User: The target is the HTH-type transcriptional repressor KstR2, from Bacillota.

Target sequence: MTRKEQKEERRKQILVTALELFVTRGYYDTKISDIAEAVPMSVGLLFHYFESKEVLLQELIKMGAKGTRAAKMTSEIPPDVFLKVFLGQMFSYAKEQPWVFQMFVLMGQTRKAGMPEEARKIASSLDTISSTTRLIKEGQKSGVFRKGDATLMAKCFWASVQGIMEEMALDKNMKAPDPEWIVGLLNGDGSR

Starting minibinder: MKNFLKDEKALKALQALFRAWFIKKDPFQSEEARERAKKRMKKIMRYLGKYPNVLRQFKEFTEQ

Folding the sequences together gives this model.
């Protein structure tokens, strides 16, 4: 392992440790010294990687803010099938990489009042609601998704995903739910 | 006309494509793992070229 690779690996160790502590103890109740002790490393060495707790939070939030955007729907794949595949792979990956659950928790917390302003700005920079709303409207045109307020439907969908990720962060043994249960909130009922 | 929903192999390929994309974007994965995932994505995307609209939808959704 090269010196550059060792430095990047150490940086990742700090980030993973900070993410866990911010989620389990809360951002303001976590000190830099708590993170340094948990990695473990000296506080001085930690400051070599990150100049402050706020910079550390910002880096984590930037990683979580790299998200998805709306895709134009096509006749080759219905939007409900596309979303089920996406959610299935996201849940499967999260079970293998638990930091994904923790990132959802941290992103939700960081949008709240009282969190550092720059981190709140970064956390709000990607609007998954409006991109999902566009996808839902396309599915409504094709009849795959039920009629209704597409923005509220997108909010319900992501609120469900957020709540599921928070539960999975609290309970390591929780099985990922079937994506059909979540995407089904959007589905039209052909029998009605 | 090609029917993606009846092409089990293509559906599995889309699943694998999302999996590789999650590895590629994971900042905690090694550079080697991310590069391998990037190469797998390119291979799978060539395979899915027979469904150009599915491929375009994936690219737009993931900013590829």

Advisor: All structures here are computed, so every effect on binding is a prediction rather than a measurement.

User: The binder's loop residue F4 rests on target I77, while P52 in helix 3 grazes target E76. Would F4L/P52R be expected to hold the target more firmly?

Advisor: No, about as firmly as before, so the starting design remains the parent. L4 has no steady contact, and R52 still only grazes target E76. Neither original side chain seems essential.

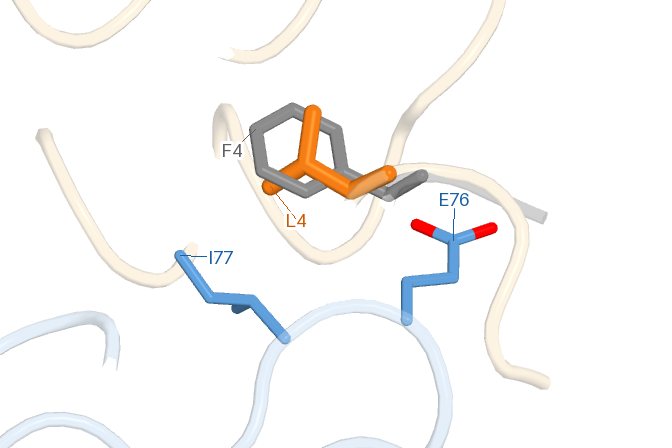
The binder's F4L change beside target E76 and I77, with the old side chain gray, the new one orange and target residues blue. These views use one predicted model apiece and draw its polar contacts as dashes; the text follows the consensus of the predictions, so the two can differ.

User: Binder Q57, in helix 3, lies against target F82. Is Q57G predicted to be the better binder?

Advisor: Yes, predicted better, and it becomes the parent. G57 just brushes target A71, K72, M73 and F82. Glycine usually destabilizes a helix, so the gain may reflect relief of crowding where this helix meets the target.

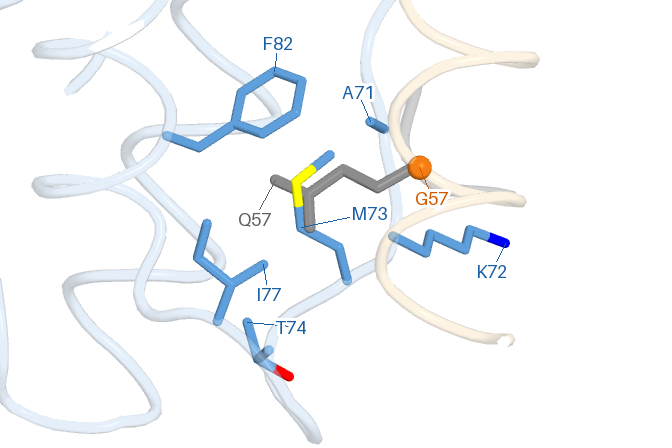
Binder Q57G with target A71, K72, M73 and F82.

User: The binder's loop residue D26 sits against target Y93 and W99, hydrogen bonding to both. What does D26E do to the strength of the complex?

Advisor: It greatly weakens the modelled complex and is dropped. E26 keeps both bonds, but binder Q29 loses its hydrogen bond to target Y93, and binder W21 leaves target T68. With the charge unchanged, the extra methylene probably displaces a closely fitted loop.

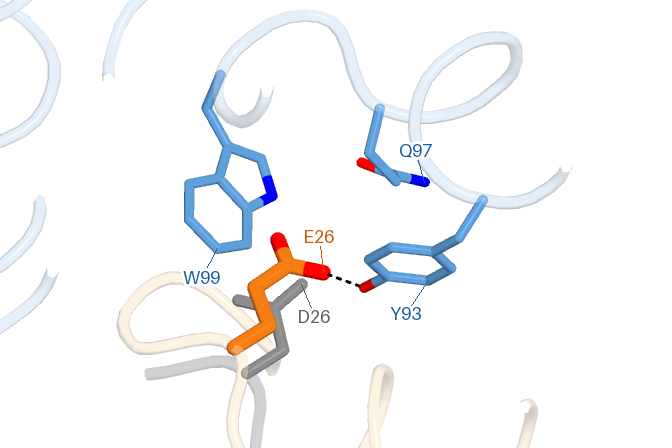
Binder D26E with target Y93, Q97 and W99.

User: In helix 1, binder R19 contacts target Y93 and forms a salt bridge with E96. In helix 3, binder N53 hydrogen bonds to target S75 and holds E76 through packing and a backbone hydrogen bond. What affinity change is expected for R19H/N53E?

Advisor: A predicted increase, and both changes carry forward. H19 only skims target Q89, Y93 and E96. E53 keeps the contacts with target E76 and trades the S75 bond for packing against T74. The salt bridge appears dispensable, though neither change can be credited alone.

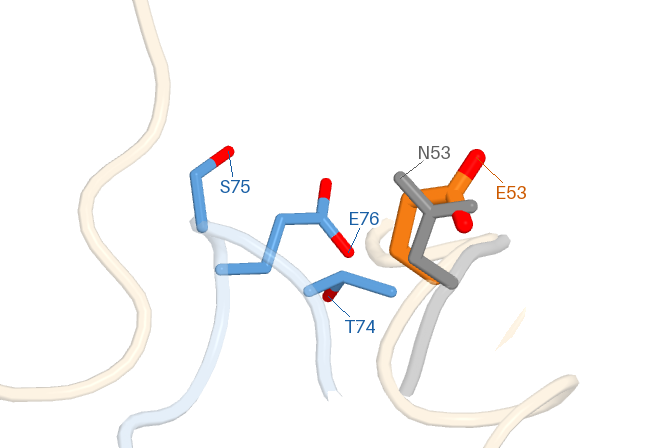
Binder N53E with target T74, S75 and E76.

User: Binder F18, in helix 1, nestles among target F82, V85, F86 and Q89. Estimate whether F18H improves, impairs or maintains binding.

Advisor: It is predicted to impair binding severely, so F18 stays. H18 retains the other partners but loses target F82, while binder L14 comes off target V85. A smaller, polar ring is probably a poor match for this largely hydrophobic patch.

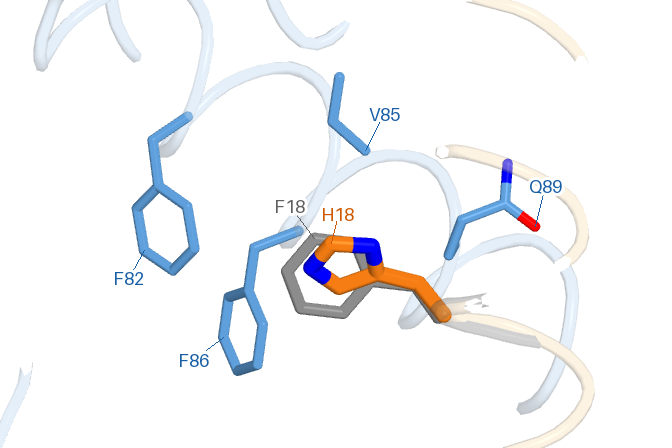
Binder F18H with target F82, V85, F86 and Q89.

User: Binder E60, in helix 3, touches target A71 and hydrogen bonds to the backbone of K72. Would E60Q give a firmer hold?

Advisor: No, the predicted hold is about the same, and the parent stands. Q60 makes only glancing contact with target A71, K72 and T74, while binder R56 gains a salt bridge to target E76. The losses and gains may roughly cancel.

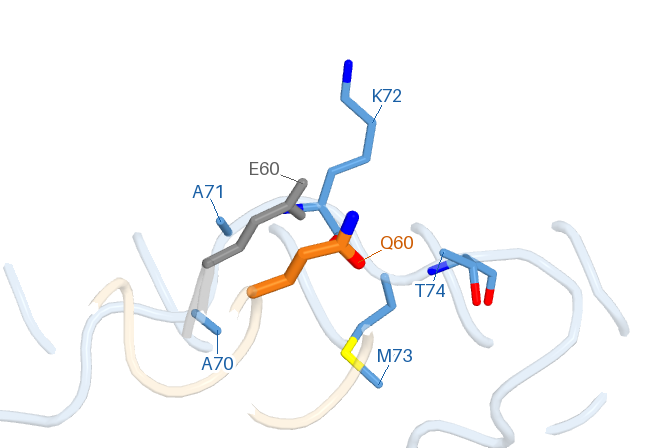
Binder E60Q with target A71, K72 and T74.

User: The binder's loop residue F28 lies among target K12, L15, V16, M63 and W99, and its G57 lightly touches target A71, K72, M73 and F82. Is F28M/G57N predicted to bind better?

Advisor: No, predicted far worse, and neither change is kept. M28 reaches the same partners, and N57 now presses on target A71, M73 and F82. Binder E60 loses its bond to target K72, and binder F61 leaves target A71. Renewed crowding at position 57 would fit the earlier glycine result, but losing the ring at position 28 could also matter.

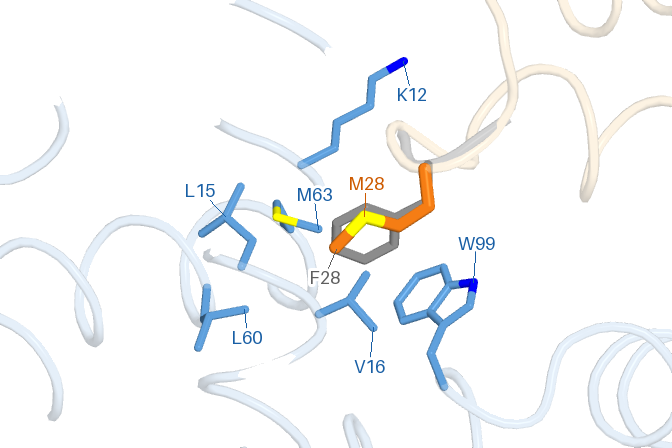
Binder F28M with target K12, L15, V16, M63 and W99.

User: Binder F61, in helix 3, contacts target T68, A71, F82 and F86 and shares a backbone hydrogen bond with R69. How does F61R affect the strength of the complex?

Advisor: It weakens the predicted complex, so F61 stays. R61 finds no lasting contact. A flexible, charged side chain probably cannot replace a ring lying against the target's phenylalanines.

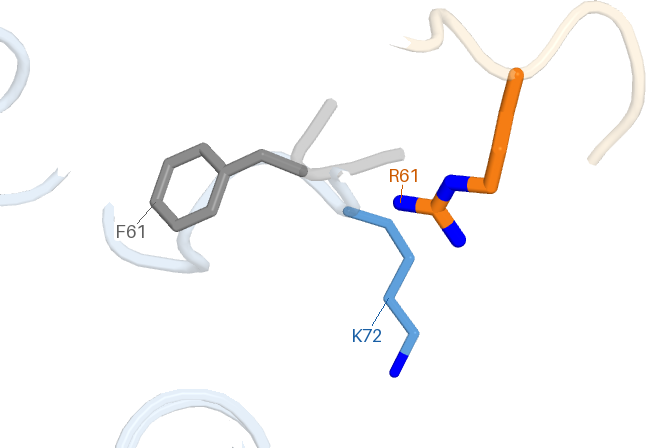
Binder F61R near target K72, with the old binder overlaid on the new pose.

User: Binder L14, in helix 1, rests on target V85. Binder E53 touches target T74 and E76, with a backbone hydrogen bond to the latter. What is the expected affinity change for L14Y/E53A?

Advisor: A decrease is expected, and the parent is retained. Y14 adds contact with target I77. A53 still touches target E76, but binder positions 53 and 54 both lose their backbone bonds to it. A looser grip on that target loop may be the cost, though either change could be responsible.

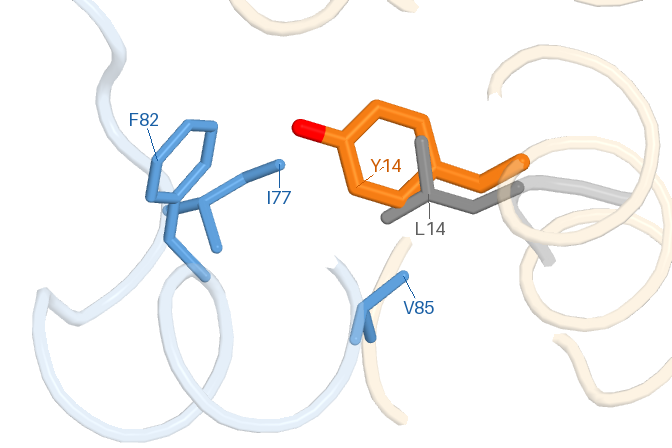
Binder L14Y with target I77, F82 and V85.

User: Binder L11, in helix 1, only just reaches target V81 and V85. Does L11R improve, impair or maintain binding?

Advisor: It likely maintains binding in the prediction, leaving the parent unchanged. R11 has no consistent target partner. This position seems peripheral enough to tolerate a charge.

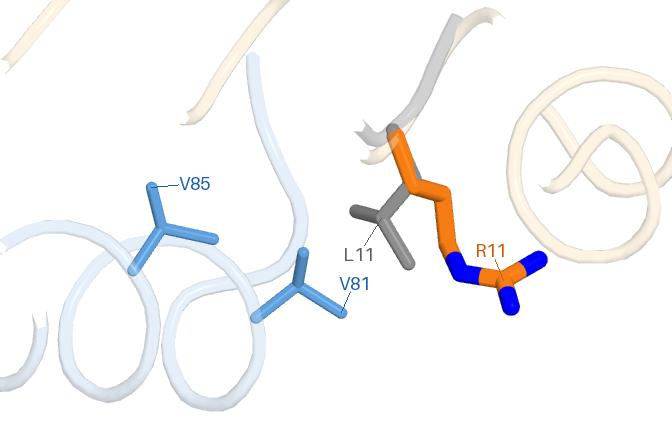
Binder L11R with target V81 and V85.

User: Binder E53 still lies against target T74 and E76, with its backbone bond to E76. Would the binder hold on more firmly with E53D?

Advisor: Yes, more firmly as modelled, and this variant becomes the parent. D53 keeps the packing and backbone bond to target E76, despite lying close to its like charge. Binder R56 gains a hydrogen bond to the backbone of target K72. The shorter side chain may seat the start of helix 3 better, although its own contacts do not explain the gain.

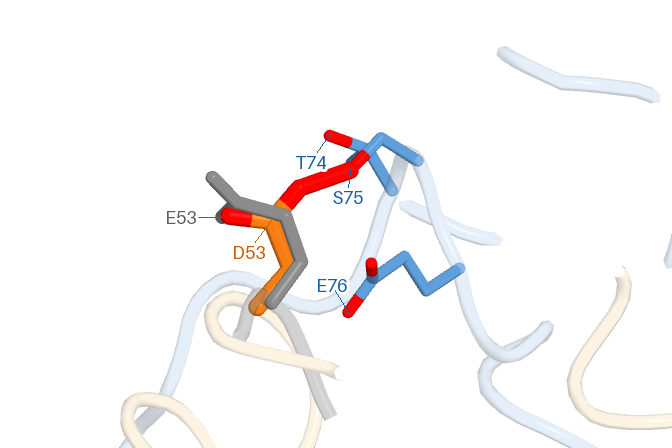
Binder E53D with target T74, S75 and E76.

User: Binder F61 sits against target T68, A71, F82 and F86, with its backbone bonded to R69. Is F61Q predicted to be the better binder?

Advisor: No, predicted much worse, and it is discarded. Q61 keeps only target A71 and F82, and binder D53 loses its backbone bond to target E76. Since neutral glutamine and charged arginine both fare poorly, the likely problem is the missing hydrophobic ring.

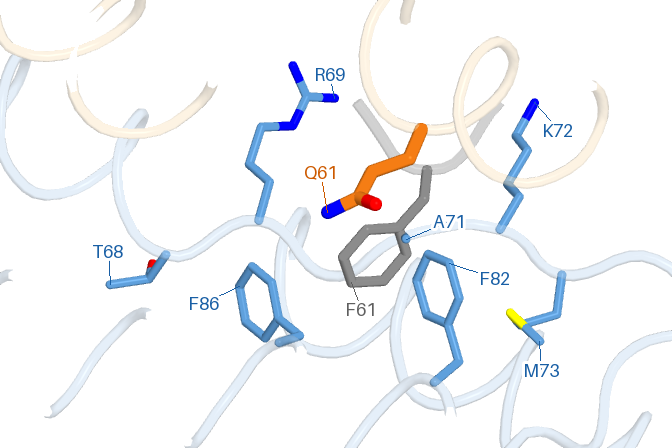
Binder F61Q with target T68, R69, A71, F82 and F86.

User: Binder Y51, in the loop before helix 3, leans on target E76. What does Y51I do to the complex?

Advisor: It is predicted to weaken it, so Y51 stays. I51 makes no stable contact, and binder D53 and V54 both lose their backbone bonds to target E76. The tyrosine may help hold that glutamate where the binder's backbone can reach it.

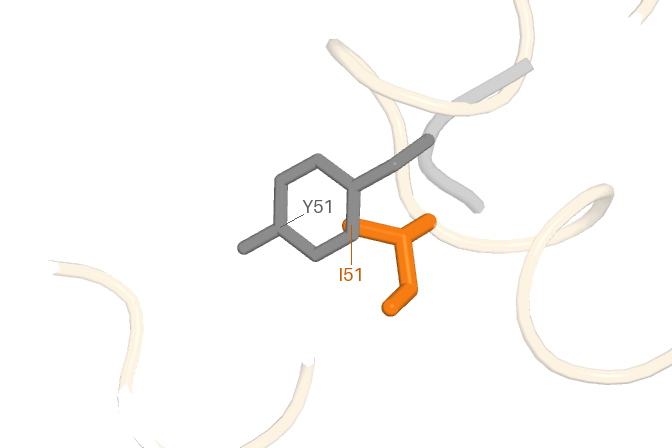
Binder Y51I, with the old binder overlaid on the new pose and no target residue near enough to draw.

User: Binder L11 grazes target V85, while binder F61 contacts target T68, A71, F82 and F86 and bonds to R69. What affinity change is expected for L11Y/F61Q?

Advisor: A predicted decrease, so the parent stands. Y11 settles against target V81 and V85, while Q61 retains only target A71. The drop is milder than with F61Q alone, suggesting that the tyrosine's added packing partly compensates.

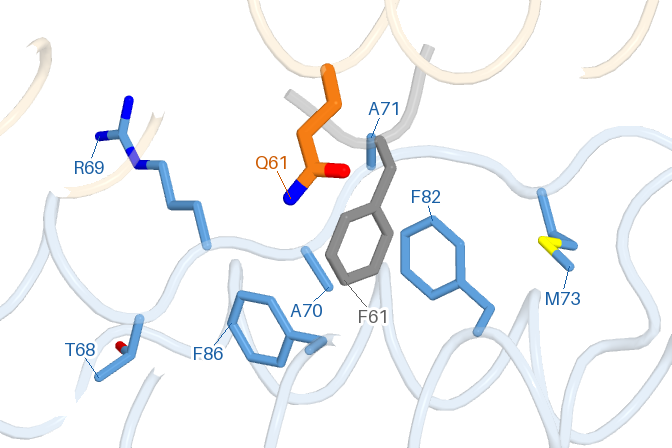
Binder F61Q in the paired variant, with target T68, R69, A71, F82 and F86.

User: Binder F22, in helix 1, fits against target F86, Q89, M90 and Y93. Binder K50, in helix 2, skims target E76. Estimate whether F22Y/K50Y improves, impairs or maintains binding.

Advisor: It is expected to impair binding greatly, and neither change is kept. Y22 retains its partners and adds a hydrogen bond to the backbone of target F86. Y50 has no steady contact, and binder R56 loses its bond to target K72. Burying a hydroxyl may cost more than the new bond repays, but the two changes cannot be separated.

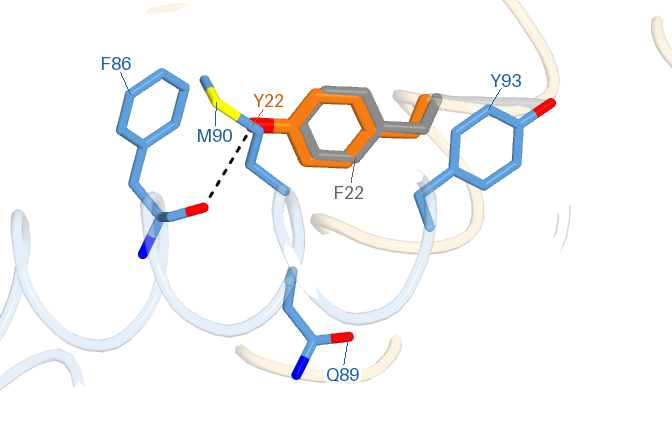
Binder F22Y with target F86, Q89, M90 and Y93.

User: Which design comes out best overall?

Advisor: The one carrying R19H/N53D/Q57G relative to the start. It is predicted to bind far better than the starting design, with a confidently modelled interface.

Final sequence: MKNFLKDEKALKALQALFHAWFIKKDPFQSEEARERAKKRMKKIMRYLGKYPDVLRGFKEFTEQ

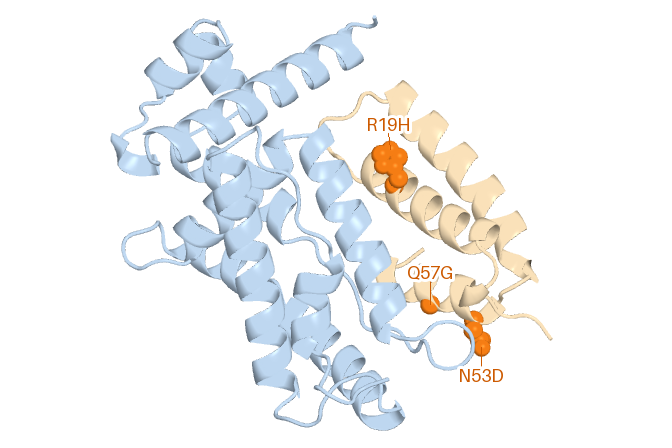
The whole final complex, with the target pale blue, the binder pale orange and side chains that differ from the start as orange spheres.

User: What does this target want from a binder?

Advisor: The predictions favor phenylalanines at binder positions 18, 22 and 61, covering the hydrophobic surface around target F82, V85, F86 and M90. They also favor a loop in which the short binder D26 bonds to target Y93 and W99, while binder F28 covers target L15, V16 and M63. The case for F22 and F28 is less certain, because each changes only as part of a pair.

Around target E76, the predictions favor binder Y51, aspartate at position 53 and backbone hydrogen bonds from positions 53 and 54. Further along helix 3, they favor glycine at position 57. Binder positions 4, 11, 52 and 60 appear more tolerant.

They argue against polar replacements for the binder's central rings, lengthening D26 and, more tentatively, adding bulk at position 57. Keeping or adding contacts does not ensure better predicted binding, especially when neighboring hydrogen bonds are lost.